Engineer: Which surface does the binder cover on our target, a MarR family transcriptional regulator from Alphaproteobacteria?

The target sequence is: MSFKLDDFLPYQLSTASNAVSDLIASEYKSRFGLKIPEWRVMAILGSRGASTQRHLVEATLMDKVTVNRAVKTLVDRALLVRSPNSSDGRSHHLMLSVTGRDLYDQIMPAAQAMEKKIMAVLSADELAQLSAILAKVKQSADEIAGS

The starting minibinder, of 65 residues, is: SEIIDEFYEFVFNYLSKRKAKSKEEFKKAMKEAKKLLREKAKKSGNEKEAEEVIKTLDEYFKKYQ

Predicted complex (target, then binder):
Amino acid sequence: MSFKLDDFLPYQLSTASNAVSDLIASEYKSRFGLKIPEWRVMAILGSRGASTQRHLVEATLMDKVTVNRAVKTLVDRALLVRSPNSSDGRSHHLMLSVTGRDLYDQIMPAAQAMEKKIMAVLSADELAQLSAILAKVKQSADEIAGS
Amino acid sequence: SEIIDEFYEFVFNYLSKRKAKSKEEFKKAMKEAKKLLREKAKKSGNEKEAEEVIKTLDEYFKKYQ
């Protein structure tokens, strides 16, 4: 039995995630000049509130270098503010600036509308099942990593 | 410096939850954040540290005025 990458479920998850992310990114890339990592950082800060760069790495599931670069770009664009402490840098808190909050509030409804458009091919039951299945798989992976 | 970092965390958590979208809303949120920080610091005996944080925040956000 030969291995077929297209039948490998981790590959299917990755390709579906990328396709969804690229369509959602069409709502902000050309209009606002944001890259996907930058939007992911903004989305976490907009939905969860102030956070550290360490917590952003955890929440975005992006590597540290990618997060640091995205944060730098967003700070340079005055879309984030960084707390003015600290002697070691690890305690800096980040939040959306006034301008960043306004931008987040313009993008998030468009991103949610695109999500609904993409998911319209699923029935309500299929959507609920998909959500439950994704949670089960994630929990199984987390449990195996913690054992 | 641990108490200073805690106070910045307190202020930034408060400010981010207010979701200010204008300079006016931000000023109101900051005024309330400073009041709450002073109250918090009084209970823990850290009034000096709170005034240091407030002074730094006032200077830091001056350019947003």
């Amino acid at each position: 039995m030969s291995f077929k990458l297209d039948d490998f479920l981790p590959y299917q998850l990755s390709t579906a995630s990328n396709a969804v992310s690229d369509l959602i990114a069409s709502e902000y890339k050309s209009r606002f000049g944001l890259k996907i990592p930058e939007w992911r950082v903004m989305a976490i800060l907009g939905s969860r509130g102030a956070s550290t760069q360490r917590h952003l790495v955890e929440a975005t599931l992006m590597d540290k270098v990618t997060v640091n670069r995205a944060v730098k770009t967003l700070v340079d664009r005055a879309l984030l503010v960084r707390s003015p402490n600290s002697s070691d840098g690890r305690s800096h808190h980040l939040m959306l600036s006034v301008t960043g909050r306004d931008l987040y509030d313009q993008i998030m409804p468009a991103a949610q509308a695109m999500e609904k458009k993409i998911m319209a091919v699923l029935s309500a039951d299929e959507l609920a099942q998909l959500s439950a299945i994704l949670a089960k798989v994630k929990q199984s992976a987390d449990e195996i990593a913690g054992s | 410096s641990e108490i200073i970092d805690e106070f910045y965390e307190f202020v930034f958590n408060y400010l981010s939850k207010r979701k200010a979208k204008s300079k006016e809303e931000f000023k109101k949120a900051m005024k309330e954040a400073k009041k709450l920080l002073r109250e918090k610091a009084k209970k823990s005996g850290n009034e000096k540290e709170a005034e240091e944080v407030i002074k730094t925040l006032d200077e830091y956000f001056k350019k947003y005025q």

Analyst: It covers two target strands carrying Val81 and Met95, the loop between them, and nearby residues including Ala50, Val98 and Arg101. The first and third of the binder's three helices supply most of the contact. Every structure and outcome here is a computational prediction, with no measurement behind it.

Engineer: With the starting design as our reference, would Y60V raise or lower binding?

Analyst: Raise it, the predictions say. In helix 3, binder Tyr60 touches target Pro84 and hydrogen-bonds to the target's Arg82 backbone. Valine keeps only the proline contact. Binder Phe12 and Ser16 gain target Leu94 and Met95 respectively, while contacts with target Asn85 go. The smaller side chain may let the binder settle against the strands. This variant becomes the reference.

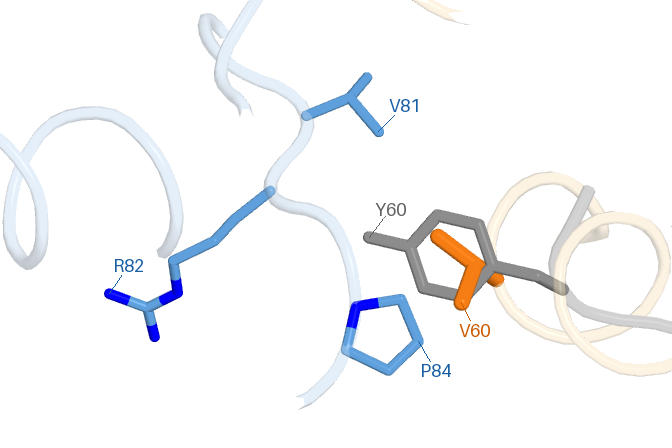
Y60V beside target Val81, Arg82 and Pro84, with the old side chain gray, the new one orange and target residues blue. These views use one predicted model apiece and draw its polar contacts as dashes; the discussion ignores those that don't recur across predictions.

Engineer: What consequence do M30L and Y64H have?

Analyst: Predicted binding becomes stronger. Binder position 30, in helix 2, has no lasting target contact either way. Near the binder's end, histidine stays against target Ala78 and Val81 but gives up tyrosine's hydrogen bond to the Leu80 backbone. The contacts don't clearly explain the gain, and neither mutation can be credited alone. Both carry forward.

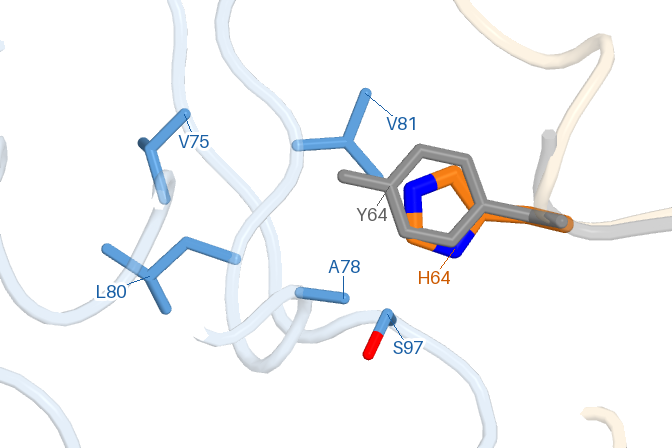
Y64H with target Ala78, Leu80, Val81 and Ser97.

Engineer: Is binding preserved, improved or reduced following I4F, K27R and T56E?

Analyst: Improved, as modelled. Binder Phe4, in helix 1, reaches target Arg90, which isoleucine does not. Binder Glu56, in helix 3, keeps threonine's contact with target Pro84 and adds a salt bridge to Arg90. Binder position 27, in helix 2, stays off the target. An aromatic ring and a carboxylate both suit arginine, which may explain the joint gain. All three mutations enter the reference.

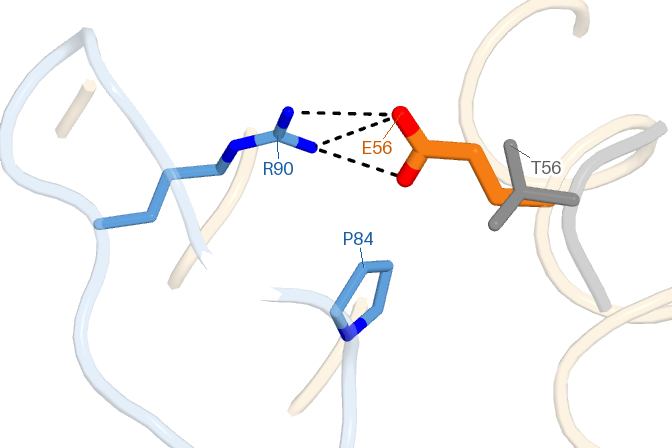
T56E with target Pro84 and Arg90.

Engineer: Would F4Y with F61A raise or lower binding?

Analyst: It is expected to lower it sharply. Tyrosine loses phenylalanine's contact with target Arg90, and alanine in helix 3 cannot reach target Val81 and Met95 as binder Phe61 does. Uncovering that hydrophobic patch is plausibly costly, though either mutation could contribute. The reference stands.

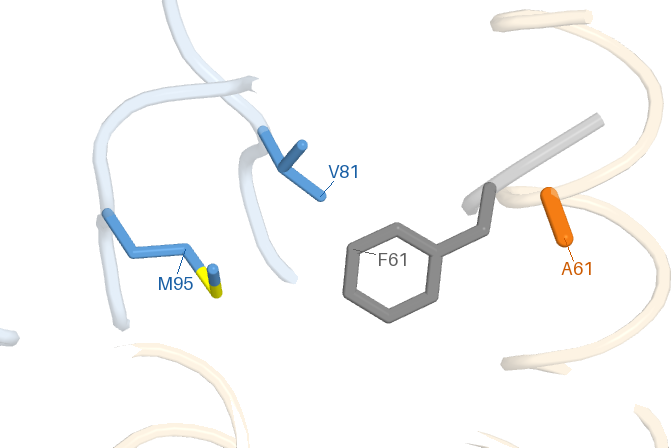
F61A with target Val81 and Met95.

Engineer: What do Y8R and H64Y do to binding?

Analyst: It becomes much weaker in the prediction. In helix 1, binder Tyr8 lies against target Ser83, Pro84 and His93, whereas arginine touches Ser86 and His93. Binder Tyr64 lacks histidine's contact with target Ala78. The binder's Phe4 contact and Glu56 salt bridge with target Arg90 also vanish, perhaps because the added positive charge disturbs that loop. Neither mutation is kept.

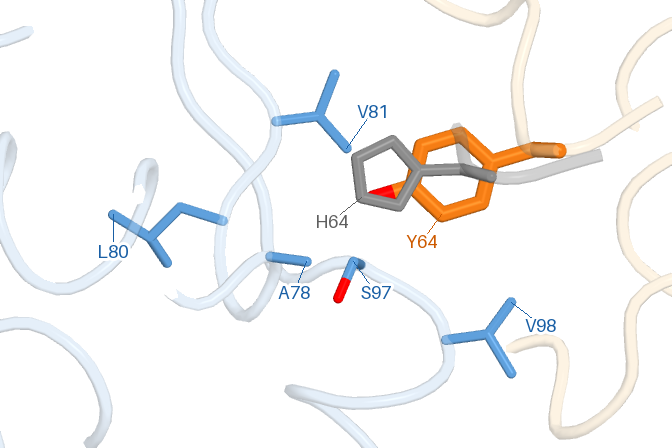
H64Y with target Ala78, Val81 and Ser97.

Engineer: Is binding preserved, improved or reduced after D5N and F12L?

Analyst: Greatly reduced, by prediction. In the reference, binder Asp5 hydrogen-bonds to the target's Ser91 backbone, and binder Phe12, also in helix 1, nestles among target Val81, Ser83, His93, Leu94 and Met95. Leucine may fill that site poorly, but the variant cannot be placed reliably on the target, so its contacts are unknown. It is dropped.

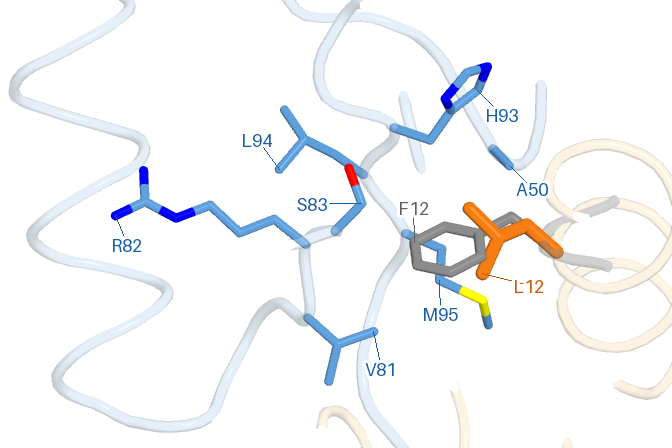
F12L with target Val81, Ser83, His93, Leu94 and Met95.

Engineer: Would D5S alone raise or lower binding?

Analyst: Lower it, according to the model. Serine hydrogen-bonds to target His93, replacing aspartate's contacts with Arg90 and Ser91. Binder Phe4 and Glu56 also lose their hold on target Arg90, suggesting that aspartate's negative charge helps position that arginine. The reference keeps Asp5.

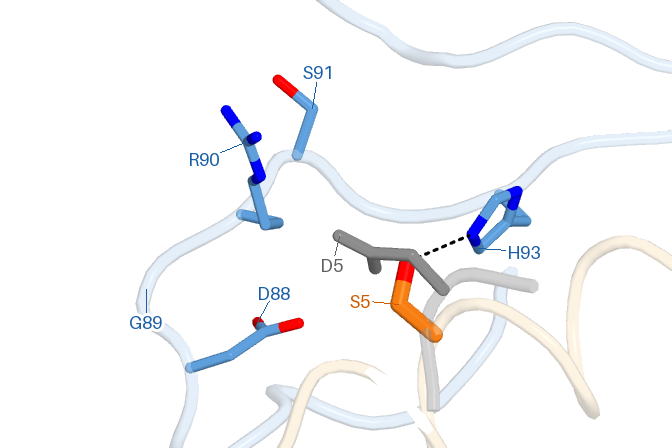
D5S with target Arg90, Ser91 and His93.

Engineer: What follows from Y8S with V60F?

Analyst: Computed binding becomes far weaker, and no dependable bound arrangement emerges. Binder Tyr8 and Val60 both meet target Pro84 in the reference. Removing one ring and adding another could spoil the fit around that proline, but the effects can't be separated. The reference is unchanged.

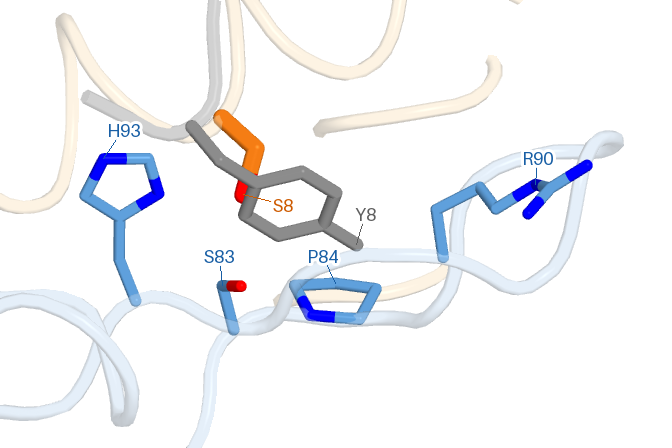
Y8S with target Ser83, Pro84, Arg90 and His93.

Engineer: Does F12Q preserve, improve or reduce binding?

Analyst: It reduces predicted binding severely, leaving the binder's placement uncertain. This mutation isolates binder Phe12. Glutamine is polar and flexible, and probably cannot replace a broad hydrophobic ring against target Val81 and Met95. Phenylalanine stays.

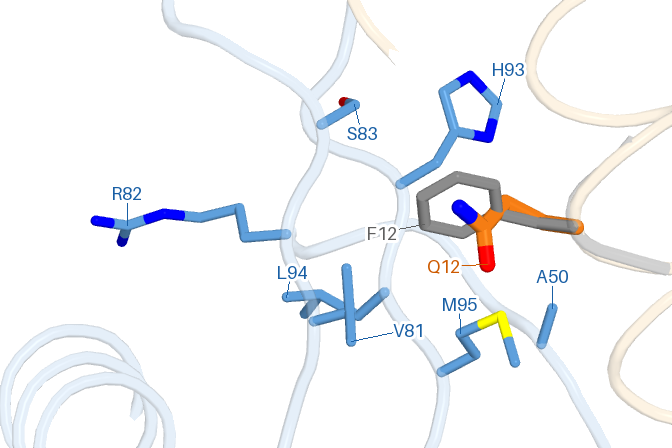
F12Q, laid onto the reference pose, with target Val81, His93 and Met95.

Engineer: Would E9R raise or lower binding?

Analyst: Neither; predicted binding stays about the same. In helix 1, binder Glu9 only grazes target His93, while arginine rests against it. Meanwhile binder Asp5 loses its contact with target Arg90 and its hydrogen bond to Ser91. Gain and loss may cancel, and the mutation isn't adopted.

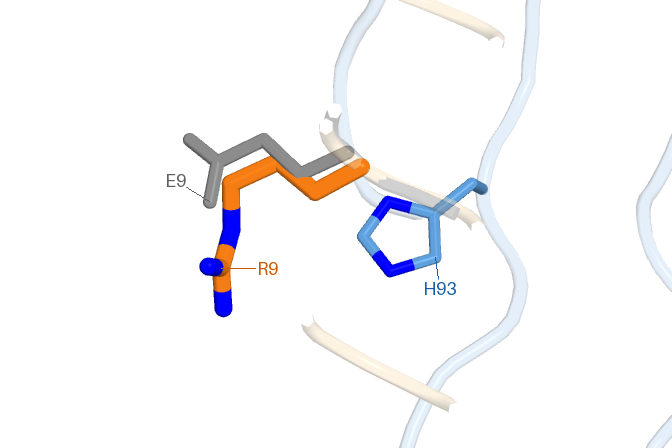
E9R with target His93.

Engineer: What consequence do K19W and E56W have?

Analyst: Modelled binding becomes much weaker. Binder Lys19, in a loop, sits near the similarly charged target Arg101; tryptophan there adds target Met95, Leu96 and Ser97. Binder Trp56 spreads along target Val81 to Pro84 but forfeits the Arg90 salt bridge. The binder shifts, and its first residues lose contacts with the target loop. The added bulk seems to displace a better arrangement, and both mutations are discarded.

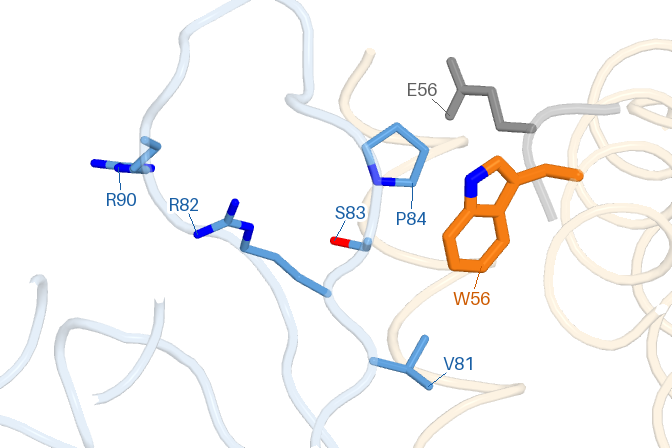
E56W with target Val81 to Pro84 and Arg90.

Engineer: Is binding preserved, improved or reduced following E52Q?

Analyst: Roughly preserved, in the prediction. Glutamate and glutamine at this helix 3 position both merely brush target Arg90, so the charge here appears to matter little. The reference retains Glu52.

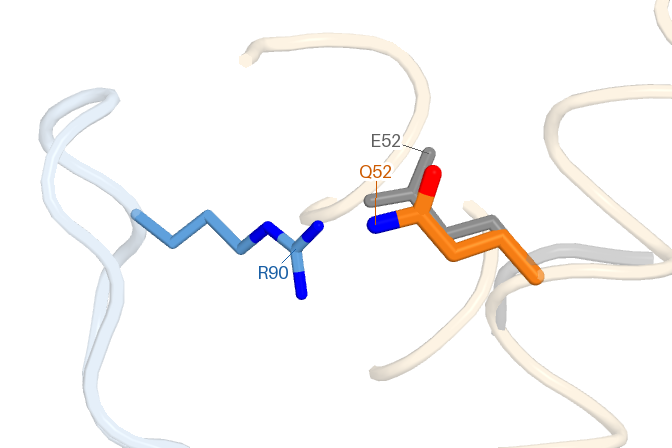
E52Q with target Arg90.

Engineer: Would D5R, S16P and R27K raise or lower binding?

Analyst: They are predicted to lower it greatly, with no trustworthy complex to inspect. Arginine at binder position 5 could repel target Arg90. Binder Ser16 hydrogen-bonds to the target's Ala50 backbone, and proline removes its hydroxyl and may distort helix 1. Binder Arg27 has no stable contact to lose. No single cause is isolated, and none of these carries forward.

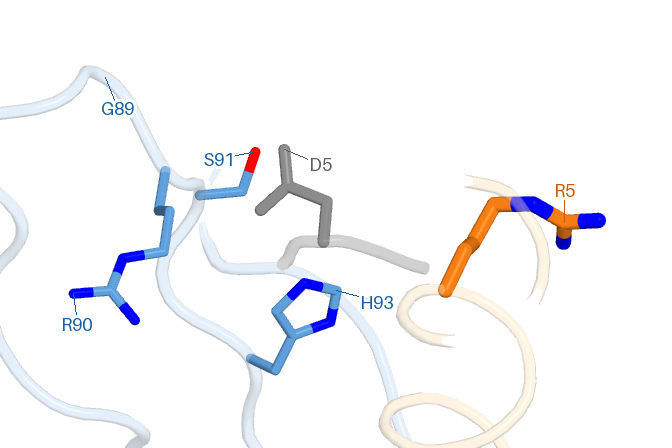
D5R, laid onto the reference pose, with target Arg90, Ser91 and His93.

Engineer: What effect do F12M, A41G and H64Y have?

Analyst: Expected binding becomes far weaker, and the binder's position is unresolved. Methionine removes the ring facing the target strands, glycine may loosen binder helix 2, and tyrosine adds bulk near target Ala78. Losing the ring fits the F12Q result, though the blame may be shared. The reference holds.

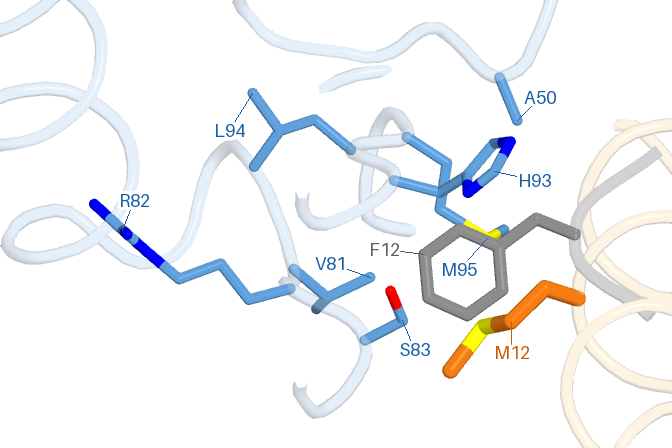
F12M with target Val81, His93, Leu94 and Met95.

Engineer: Do L15I and F26W preserve, improve or reduce binding?

Analyst: They reduce it, as computed. Isoleucine in helix 1 keeps leucine's contact with target Met95. In helix 2, tryptophan extends phenylalanine's reach from target Val98 to Val81, Met95 and Ser97. However, binder Phe61 loses target Met95 and binder Ser16 loses target Gly49, so the larger ring may crowd its neighbours. The variant is set aside.

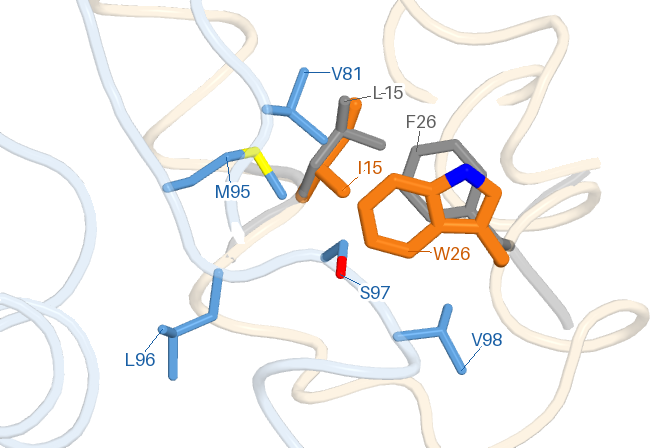
F26W and L15I with target Val81, Met95, Ser97 and Val98.

Engineer: Would Y8Q, K19Y and H64M raise or lower binding?

Analyst: Lower it substantially, the predictions indicate. Binder Gln8 only skims target Ser83, Pro84 and His93, where tyrosine sits closely. Binder Tyr19 keeps target Arg101 without the like charge, and binder Met64 trades target Ala78 for Val98. Contacts from the binder's first residues to the target loop also go. The missing ring at position 8 is a plausible contributor. These mutations are not retained.

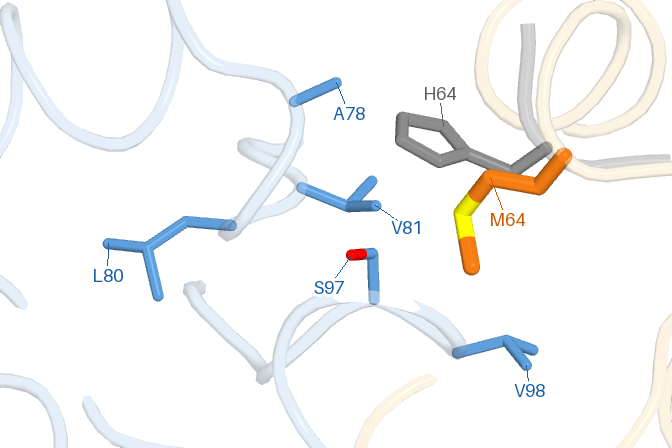
H64M with target Ala78, Val81, Ser97 and Val98.

Engineer: Which design comes out best overall?

Analyst: The one carrying I4F, K27R, M30L, T56E, Y60V and Y64H. It is predicted to bind far better than the start, with a confidently modelled interface.

Its sequence is: SEIFDEFYEFVFNYLSKRKAKSKEEFRKALKEAKKLLREKAKKSGNEKEAEEVIKELDEVFKKHQ

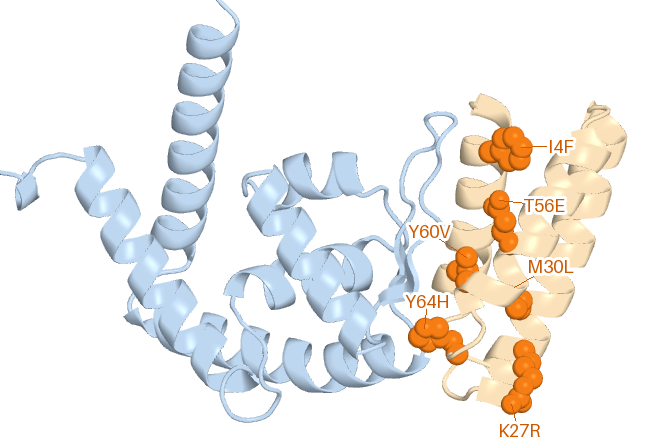
The final complex, with the target pale blue, the binder pale orange and side chains that differ from the start as orange spheres.

Engineer: So what does this target want from a binder?

Analyst: The predictions favor hydrophobic cover over target Val81 and Met95, most clearly from binder Phe12, supported by Phe61 and Leu15. Around target Pro84, they favor an aromatic binder Tyr8 and a compact Val60, although position 8 only ever changes alongside others. Target Arg90 is best served by binder Phe4 with the acidic Asp5 and Glu56. At the edges, binder Ser16 offers a hydrogen bond to target Ala50, and binder His64 rests on target Ala78 and Val81. Binder positions 9 and 52 tolerate the mutations tried.

The predictions argue against removing the binder's rings at 8, 12 or 61, replacing its Asp5, or adding tryptophan at 19, 26 or 56, with the firmest evidence at 5 and 12. Touching more of the target does not by itself improve predicted binding, especially when existing contacts are lost in exchange.